# Substitutions Across an Antibody Interface

The target is a DUF1491 domain-containing protein from Hyphomicrobiales, and the binder is an antibody Fv with one heavy-chain and one light-chain variable domain. Residues are numbered straight along each chain as shown, not by an antibody numbering scheme.

Target sequence: MVRLTSDFWVSALIRKVEGAGGFAYLARRGAGEAGAIFVRVSGCSGRSDLYAPAPQASYDDEADGERRFQRILHEADDLAIGERMEREIRFDPDLWLVELENIGATAEFLALAPEN

Starting antibody: VH: QVQLQQSDAELVKPGASVKISCKASGYDFSMYSMHWAKQKPEQGLEWIGYIFALFGTIKYNEKFKGKATLTADKSSSTAYMQLNSLTSEDSAVYFCKRNRFDHWGQGTTLTVSS VL: DIQMTQSPASLSVSVGETVTITCRASENIGYGLAWYQQKQGKSPQLLVYARRNLADGVPSRFSGSGSGTQYSLKINSLQSEDFGSYYCQHVSPNSRTFGGGTRLEIK

Modelled complex:
């Protein structure tokens, strides 16, 4: 099973969100082949959830190359989101950031890892 | 409270350039995209592009590449749109807008006199 | 490119009446349609997104519907503050195509 490139995956996410009537845009372009993908989901209150790649459990054939995400910030203000992303970029300058707005249930668009 | 204050109306000659400003307050300017749209009198809107100031990410509607240049100054929380090589077809009201929802500037009228 | 054809271009109605404005896309756009209201001299305001979801603060007398290539905005029991212009918009990664608008006037 060939995993989608980050560039293609991000483009597909944006199209899916917009086709469902939500708003999506690219806040930061990362490395096209395999850059880590972060997603910020903004709610109506002006606070946001931030999602990072979850550890892959397996590359096995039953896994469709699915990218899984874990929520690393919940209902965070802009300062917390910005500081976290600056730290993540210092660690990995190749990462992507996609912004989603008014999408309803995040699980319809992102495969989520269980939270602890 | 979110406010977007745009610069005053402009009257310019064909061939000139103009730079329209949009000063943001009431939120973290660098953490949201700023979009620009054009509206000619009695016509619909056209999306021009956006800038995400924290990372300097810019995307243009292909129709406006070369016509419009988007910039931002994080320290003053101000987005700018420069329009070049003006013609009468550029006469319009231009809006800045934070993301797609709810927060528009008041509009800047540009008149390109022949 | 997707073309959005909006009708009617203008409409004269009285307070209390029910109005339907239509928007036709040149190809299937799914749920990716929004409606905006614009009062004269003001910026546009989002009214409906994802073809039928009301934006915050929008009264329930507004409703959106449709799918595929044909979409409608319905305004029940018009109020005086509802007069103005209405625009549909197809949201797209490469362009944000708007309809030509409908001007709603007091009869």
């Amino acid at each position: 099973m060939v995993r989608l490139t980050s560039d293609f995956w991000v483009s597909a996410l944006i199209r899916k969100v917009e086709g469902a009537g939500g708003f999506a845009y690219l806040a930061r372009r990362g490395a096209g082949e395999a850059g880590a993908i972060f997603v910020r989901v903004s709610g109506c209150s002006g606070r946001s959830d931030l999602y990072a790649p979850a550890p892959q459990a397996s590359y096995d054939d039953e896994a469709d190359g699915e990218r899984r995400f874990q929520r690393i910030l919940h209902e965070a203000d802009d300062l917390a989101i910005g500081e976290r992303m600056e730290r993540e970029i210092r660690f990995d300058p190749d990462l992507w950031l996609v912004e989603l707005e008014n999408i309803g249930a995040t699980a319809e668009f992102l495969a989520l890892a269980p939270e602890n | 409270q979110v406010q977007l204050q745009q610069s005053d109306a402009e009257l310019v000659k064909p061939g000139a350039s103009v730079k329209i400003s949009c000063k943001a307050s009431g939120y973290d300017f660098s953490m949201y995209s700023m979009h620009w749209a054009k509206q000619k009198p009695e016509q619909g809107l056209e999306w021009i592009g956006y800038i995400f100031a924290l990372f300097g990410t810019i995307k243009y509607n292909e129709k406006f590449k070369g016509k419009a240049t988007l910039t931002a100054d994080k320290s003053s929380s101000t987005a700018y749109m420069q329009l070049n090589s003006l013609t009468s077809e550029d006469s319009a009201v231009y809006f800045c807008k934070r993301n797609r929802f709810d927060h528009w500037g008041q509009g800047t009228t540009l008149t390109v006199s022949s | 490119d997707i073309q959005m054809t909006q009708s009617p271009a203008s409409l004269s109605v009285s307070v209390g009446e029910t109005v339907t404005i239509t928007c036709r896309a040149s190809e299937n756009i799914g749920y990716g349609l929004a409606w905006y209201q614009q009062k004269q001299g003001k910026s546009p305001q989002l009214l409906v997104y994802a073809r039928r979801n009301l934006a915050d603060g929008v009264p329930s007398r507004f409703s959106g519907s449709g799918s595929g290539t044909q979409y409608s905005l319905k305004i029940n029991s018009l109020q005086s503050e509802d007069f103005g212009s209405y625009y549909c918009q197809h949201v797209s990664p490469n362009s944000r195509t708007f309809g030509g608008g409908t001007r709603l006037e007091i009869k």

Every structure here, and every verdict on binding, was computed rather than measured at the bench.

## The Site

The antibody sat across a mixed surface. A target strand running through Phe23, Tyr25, Leu26, Ala27 and Arg28 formed its middle, with a helix carrying Asp78, Ile81 and Ile89 on one side and the stretch from Glu18 to Gly21 on the other. The heavy-chain covered most of the strand and the Asp78 helix. The light-chain lay over the Glu18 side and reached target Asn102.

## The Light-Chain Framework and CDR-H1

The first substitution was light-chain Y49N. Tyr49 is a framework residue beside CDR-L2, and its ring rested against target Asn102. The change was predicted to be severely harmful, and the best design so far stayed as it was. The model found no dependable placement for the altered antibody, so there were no new contacts to read. Asn is smaller and has no aromatic ring, so a loss of contact surface is a likely reason.

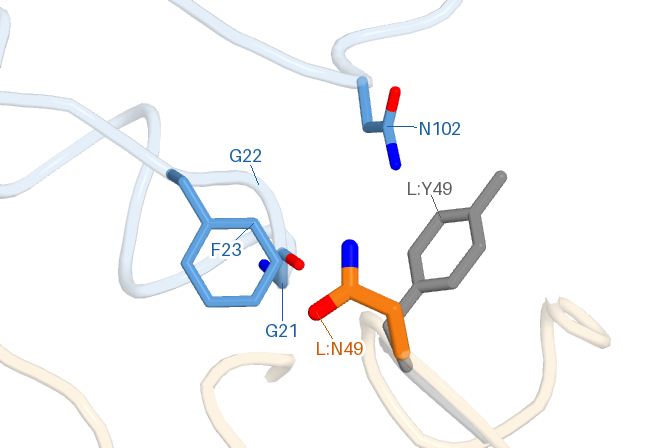
Light-chain Y49N laid onto the earlier design's pose, with target Gly21, Gly22, Phe23 and Asn102; the old side chain is gray, the new one orange and the target's residues blue. Dashes in these pictures mark polar contacts in a single prediction; the text follows the consensus of the predictions, so the two can differ.

The next design carried heavy-chain M31Y, in CDR-H1. Met31 made a hydrogen bond from its backbone to target Arg40, while its side chain nestled against Asp78, Ile81 and Gly82. The modelled interface deteriorated greatly, with no reliable pose, and Met31 was kept. Tyr is bulkier and more rigid than Met, and may not have fitted the same space.

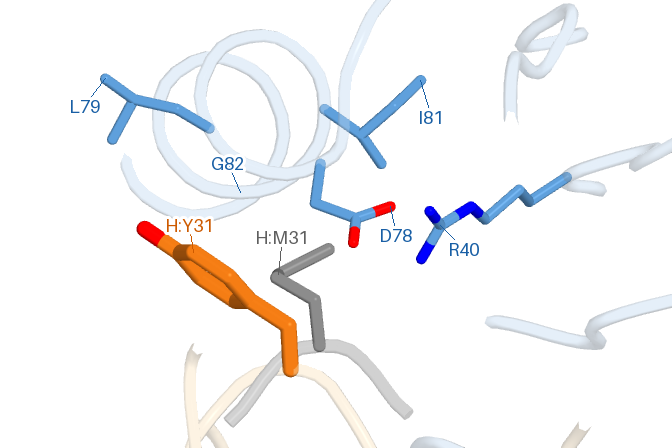
Heavy-chain M31Y, with target Arg40, Asp78, Leu79, Ile81 and Gly82.

Light-chain Y49A then returned to the framework position, where Tyr49 still lay against target Asn102. This design came out far behind in the prediction, again without a trustworthy pose, and was set aside. Ala, like Asn, lacks the ring, which fits the idea that Tyr49 matters for its aromatic bulk.

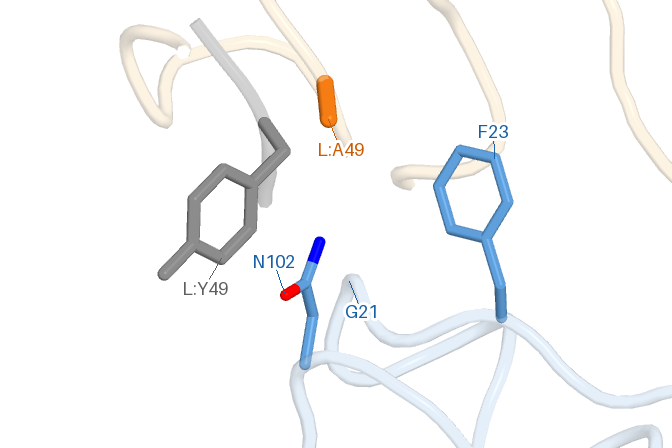
Light-chain Y49A, with target Gly21, Phe23 and Asn102.

## CDR-L3, CDR-H2 and Their Neighbors

Light-chain R96Y changed a CDR-L3 residue that only grazed target Glu18 and Ala24. Slight as those contacts were, the substitution was predicted to be very harmful; no stable arrangement emerged, and Arg96 remained. Tyr gives up a positive charge near the acidic Glu18, a plausible cause.

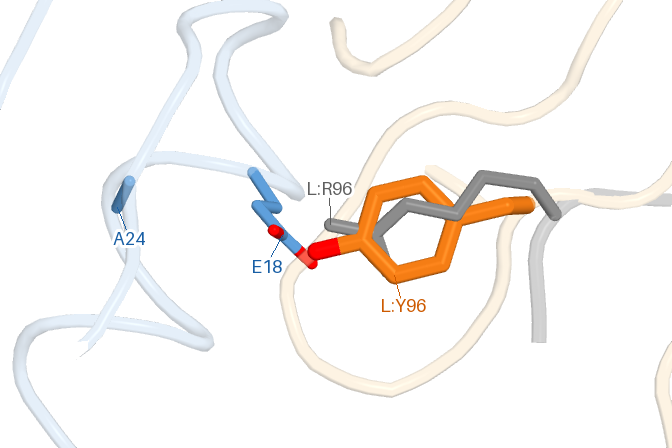
Light-chain R96Y laid onto the earlier design's pose, with target Glu18 and Ala24.

Three heavy-chain substitutions came together next: D28N/Y50L/F55W. Asp28, in CDR-H1, touched target Asp78. In CDR-H2, Tyr50 lay on Tyr25 and its side chain hydrogen-bonded to the backbone of Leu26, while Phe55 covered Arg28 and Ile89. The modelled interface deteriorated badly, and none of the three was carried forward. With no usable pose, the damage cannot be assigned to one change, though Leu50 could not have replaced the hydrogen bond made by the Tyr side chain.

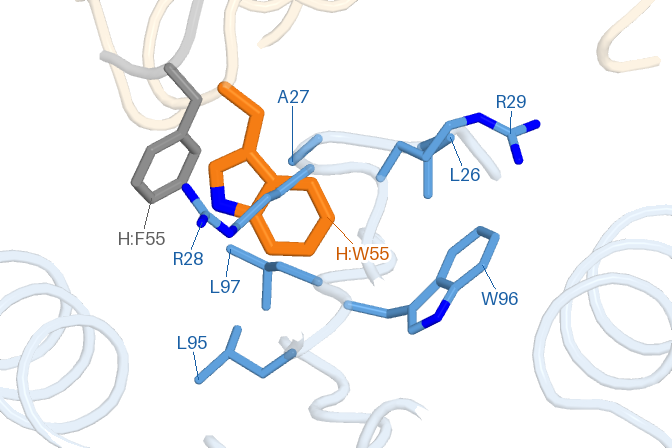
Heavy-chain F55W laid onto the earlier design's pose, with target Leu26, Ala27, Arg28, Arg29, Leu95, Trp96 and Leu97.

The following design joined heavy-chain Y50W to light-chain Y31R/A50L. Heavy-chain Tyr50 kept the contacts just described. Light-chain Tyr31, in CDR-L1, shared a backbone-to-backbone hydrogen bond with target Gly19 and covered Ala20; Ala50, in CDR-L2, sat against Gly21. The trio fell far behind in the prediction, with no clear pose, and was dropped. Trp and Leu are both larger than the residues they replaced, so crowding is possible, but the three effects cannot be separated.

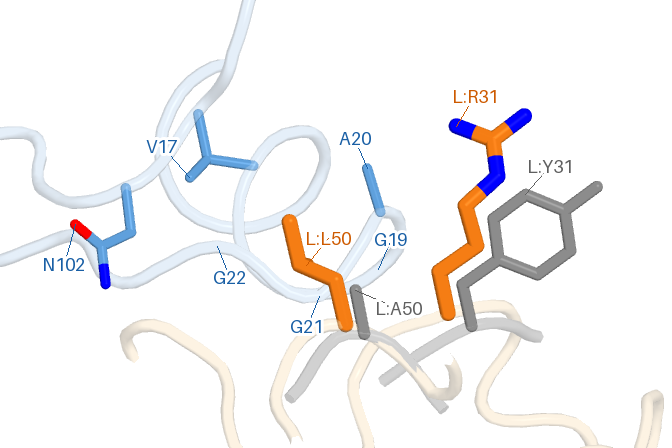
Light-chain Y31R and A50L laid onto the earlier design's pose, with target Val17, Gly19, Ala20, Gly21, Gly22 and Asn102.

## CDR-H1, CDR-H3 and CDR-L3

Heavy-chain D28S tested position 28 alone. Asp28 lay against target Asp78, an acid facing an acid, so a neutral Ser might look like a relief. Instead it was predicted to be strongly harmful, the pose was lost, and Asp28 stayed. The listed contacts do not explain why.

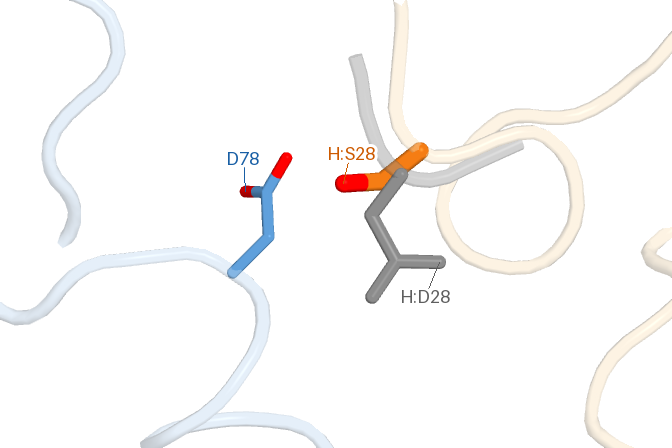
Heavy-chain D28S, with target Asp78.

Heavy-chain F101R moved to CDR-H3, where Phe101 lightly brushed target Phe23, Glu101 and Asn102. Arg might have been drawn to the acidic Glu101, yet the modelled interface deteriorated sharply, no dependable pose was found, and Phe101 was retained. Placing a charged side chain where a greasy ring had lain near Phe23 is one possible reason.

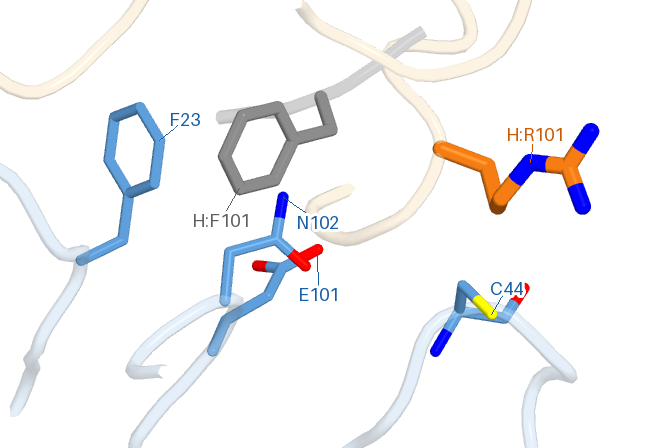
Heavy-chain F101R laid onto the earlier design's pose, with target Phe23, Cys44, Glu101 and Asn102.

Another trio paired heavy-chain F55I with light-chain Y31K/R96Y. Phe55 covered target Arg28 and Ile89, light-chain Tyr31 held its place at Gly19 and Ala20, and Arg96 skimmed Glu18 and Ala24. The combination came out far behind, without a readable pose, and was discarded. Since R96Y had already been very harmful alone, it may account for the result, leaving F55I and Y31K unjudged.

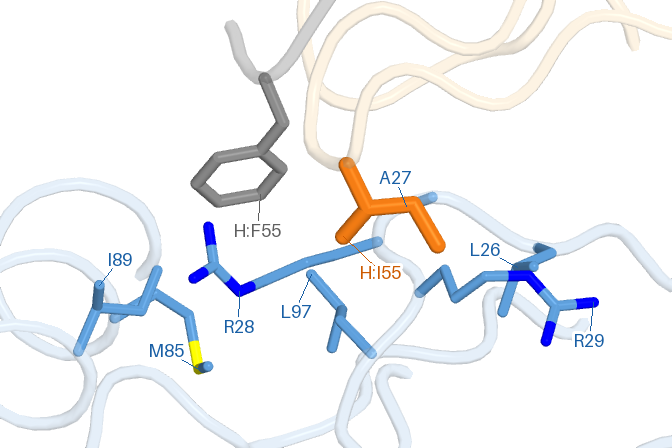
Heavy-chain F55I laid onto the earlier design's pose, with target Leu26, Ala27, Arg28, Arg29, Met85, Ile89 and Leu97.

Light-chain R96K revisited that CDR-L3 position, still occupied by Arg with its faint contacts to target Glu18 and Ala24. This substitution was predicted to be helpful, and Lys96 became part of the best design so far. The new contacts do not show why: Lys96 had no lasting touch on the target, and heavy-chain Asn99 lost its hydrogen bond and packing with Tyr25. What Lys does share with Arg, and Tyr does not, is a positive charge.

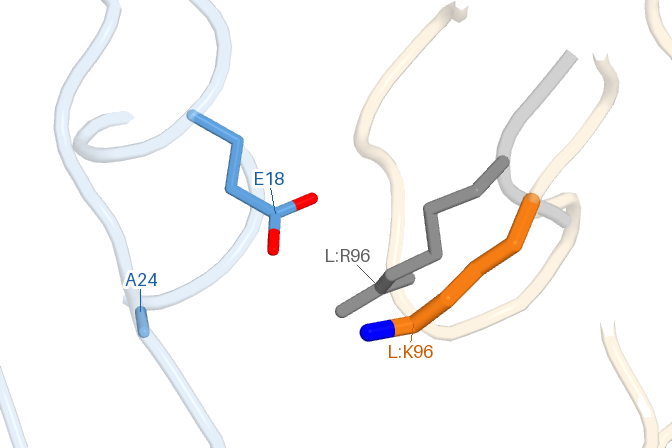
Light-chain R96K, with target Glu18 and Ala24.

Built on Lys96, the next design combined heavy-chain S33A/R100P with light-chain R52S. Ser33, in CDR-H1, packed on target Tyr25. Arg100, in CDR-H3, lay on Glu18 and Phe23 and formed a salt bridge with Glu18, while light-chain Arg52, in CDR-L2, had no steady contact. The set came out behind in the prediction, though not drastically, and was not kept. Ala33 still packed on Tyr25 and gained a backbone hydrogen bond to it; Pro100 touched only Glu101; Ser52 touched nothing lasting. Heavy-chain Phe101 picked up contacts with Gly43 and Glu101, but Asn99 lost its hydrogen bond to Glu101. The missing salt bridge may have cost most, though the changes were never separated.

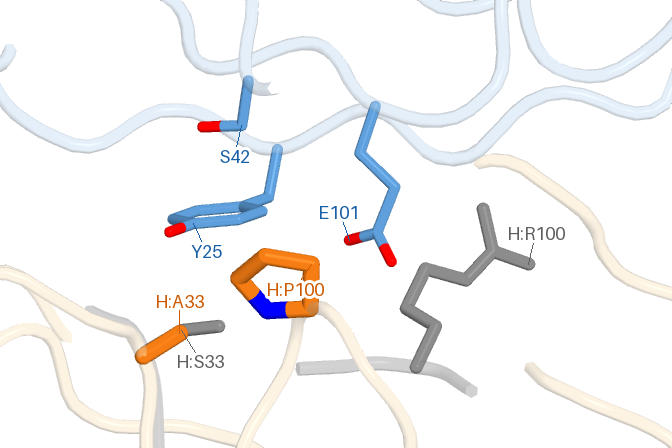
Heavy-chain R100P and S33A, the old binder laid onto the new pose, with target Tyr25, Ser42 and Glu101.

## CDR-H2, CDR-H1 and CDR-L1

Heavy-chain F55W now appeared by itself. Phe55 again covered target Arg28 and Ile89. The substitution was predicted to be severely harmful, the pose dissolved, and Phe55 was kept. Trp is aromatic too, so its greater size is the likelier problem.

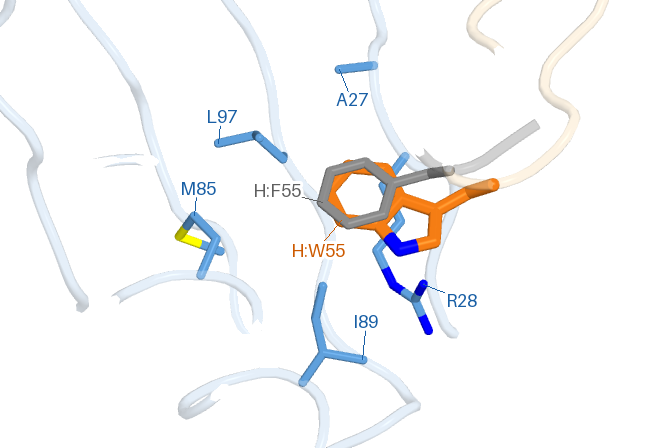
Heavy-chain F55W, with target Ala27, Arg28, Met85, Ile89 and Leu97.

Heavy-chain M31Y was also repeated, this time alongside Lys96. Met31 had the same backbone hydrogen bond to target Arg40 and the same packing on Asp78, Ile81 and Gly82. The modelled interface once more deteriorated greatly, with no firm pose, so Met31 stayed. The light-chain change had not made room for the Tyr ring, if size is indeed the obstacle.

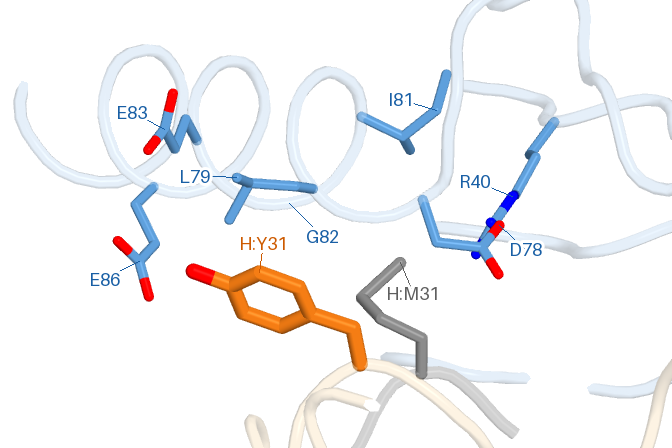
Heavy-chain M31Y, with target Arg40, Asp78, Leu79, Ile81, Gly82, Glu83 and Glu86.

Light-chain Y31K came next without companions. Tyr31 bonded backbone to backbone with target Gly19 and packed on Ala20. The design came out ahead in the prediction, and Lys31 joined Lys96 in the best design so far. Lys31 made the same listed contacts as Tyr31, so they do not explain the gain. They do suggest that a contact made through the backbone can survive a change of side chain.

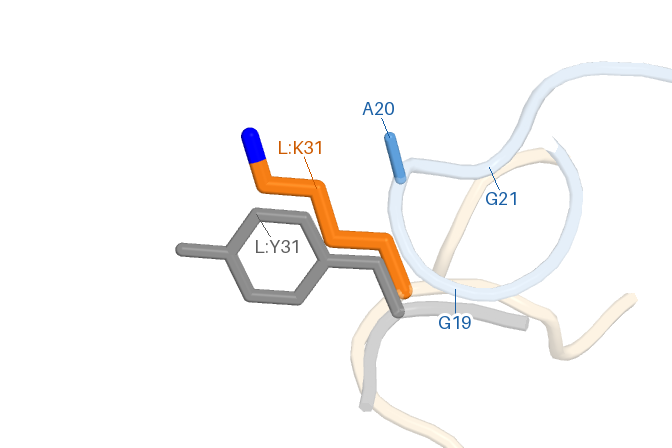
Light-chain Y31K, with target Gly19, Ala20 and Gly21.

## CDR-H2 Together with CDR-H3

The next design carried heavy-chain F52Y/N99S/R100W. Phe52, in CDR-H2, packed on target Tyr25 and Ala27. Asn99 just skimmed Phe23, Tyr25 and Glu101. Arg100 hydrogen-bonded to Ser42 and packed on Glu101, but also sat near the like-charged Arg40. The modelled interface improved, and all three substitutions were carried forward. Tyr52 kept the old packing and added contact and a hydrogen bond with Glu99. Ser99 packed on Tyr25 and hydrogen-bonded to Glu101. Trp100 covered Phe23, Glu101 and Asn102, with a backbone hydrogen bond to Glu101. Elsewhere, heavy-chain His35 now met Phe23 and light-chain Pro93 met Arg15. More aromatic surface and new polar contacts probably helped, but the share of each change is unknown.

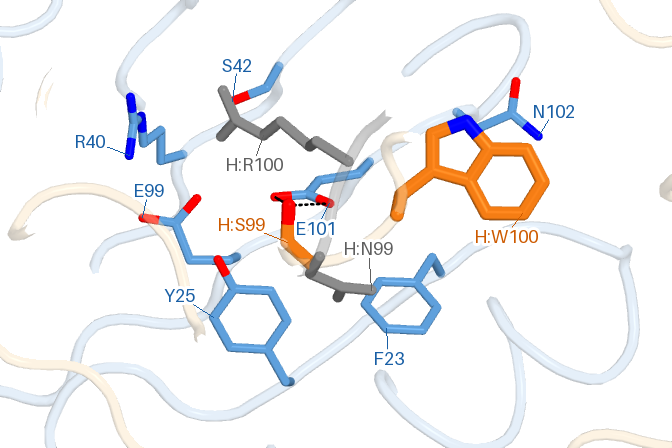
Heavy-chain R100W and N99S, with target Phe23, Tyr25, Arg40, Ser42, Glu99, Glu101 and Asn102.

## The Whole Interface

That last design was the overall best, predicted to be far ahead of the starting antibody. It carried heavy-chain F52Y/N99S/R100W and light-chain Y31K/R96K. In its final pose, light-chain Lys96 formed a salt bridge with target Glu18.

Final antibody: VH: QVQLQQSDAELVKPGASVKISCKASGYDFSMYSMHWAKQKPEQGLEWIGYIYALFGTIKYNEKFKGKATLTADKSSSTAYMQLNSLTSEDSAVYFCKRSWFDHWGQGTTLTVSS VL: DIQMTQSPASLSVSVGETVTITCRASENIGKGLAWYQQKQGKSPQLLVYARRNLADGVPSRFSGSGSGTQYSLKINSLQSEDFGSYYCQHVSPNSKTFGGGTRLEIK

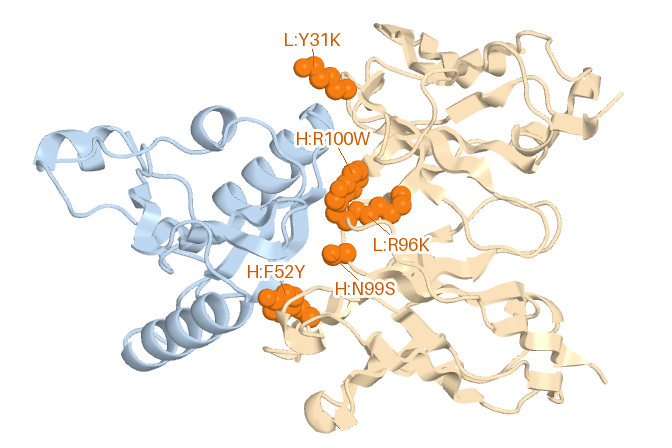
The whole final complex, with the target pale blue, the binder pale orange and the side chains that differ from the start shown as orange spheres.

## What This Target Wants from a Binder

Over the strand from target Phe23 to Arg28, the predictions favor heavy-chain aromatics of the right size. Phe55 suits Arg28 and Ile89, and Trp there was strongly disfavored; Ile was tried only in a group. Tyr50 looks worth keeping, although Leu and Trp were also tested only in company. Tyr52, Ser99 and Trp100 are favored as a set that reaches Glu99 and Glu101, and Phe101 should not become Arg.

Beside the target's Asp78 helix, the predictions favor Met at heavy-chain 31 and warn against Tyr. They also favor keeping Asp28, for reasons the contacts leave open.

On the light-chain, position 49 calls for Tyr near target Asn102, not Asn or Ala. Position 96 calls for a positive charge near Glu18, with Lys preferred to Arg and Tyr best avoided. Position 31 accepts Lys while its backbone holds Gly19; Arg there remains unresolved, as does Leu at position 50.

The broader lesson is that a light contact is not a free position. Light-chain 96 and heavy-chain 101 barely met the target at the start, yet the predictions were highly sensitive to both.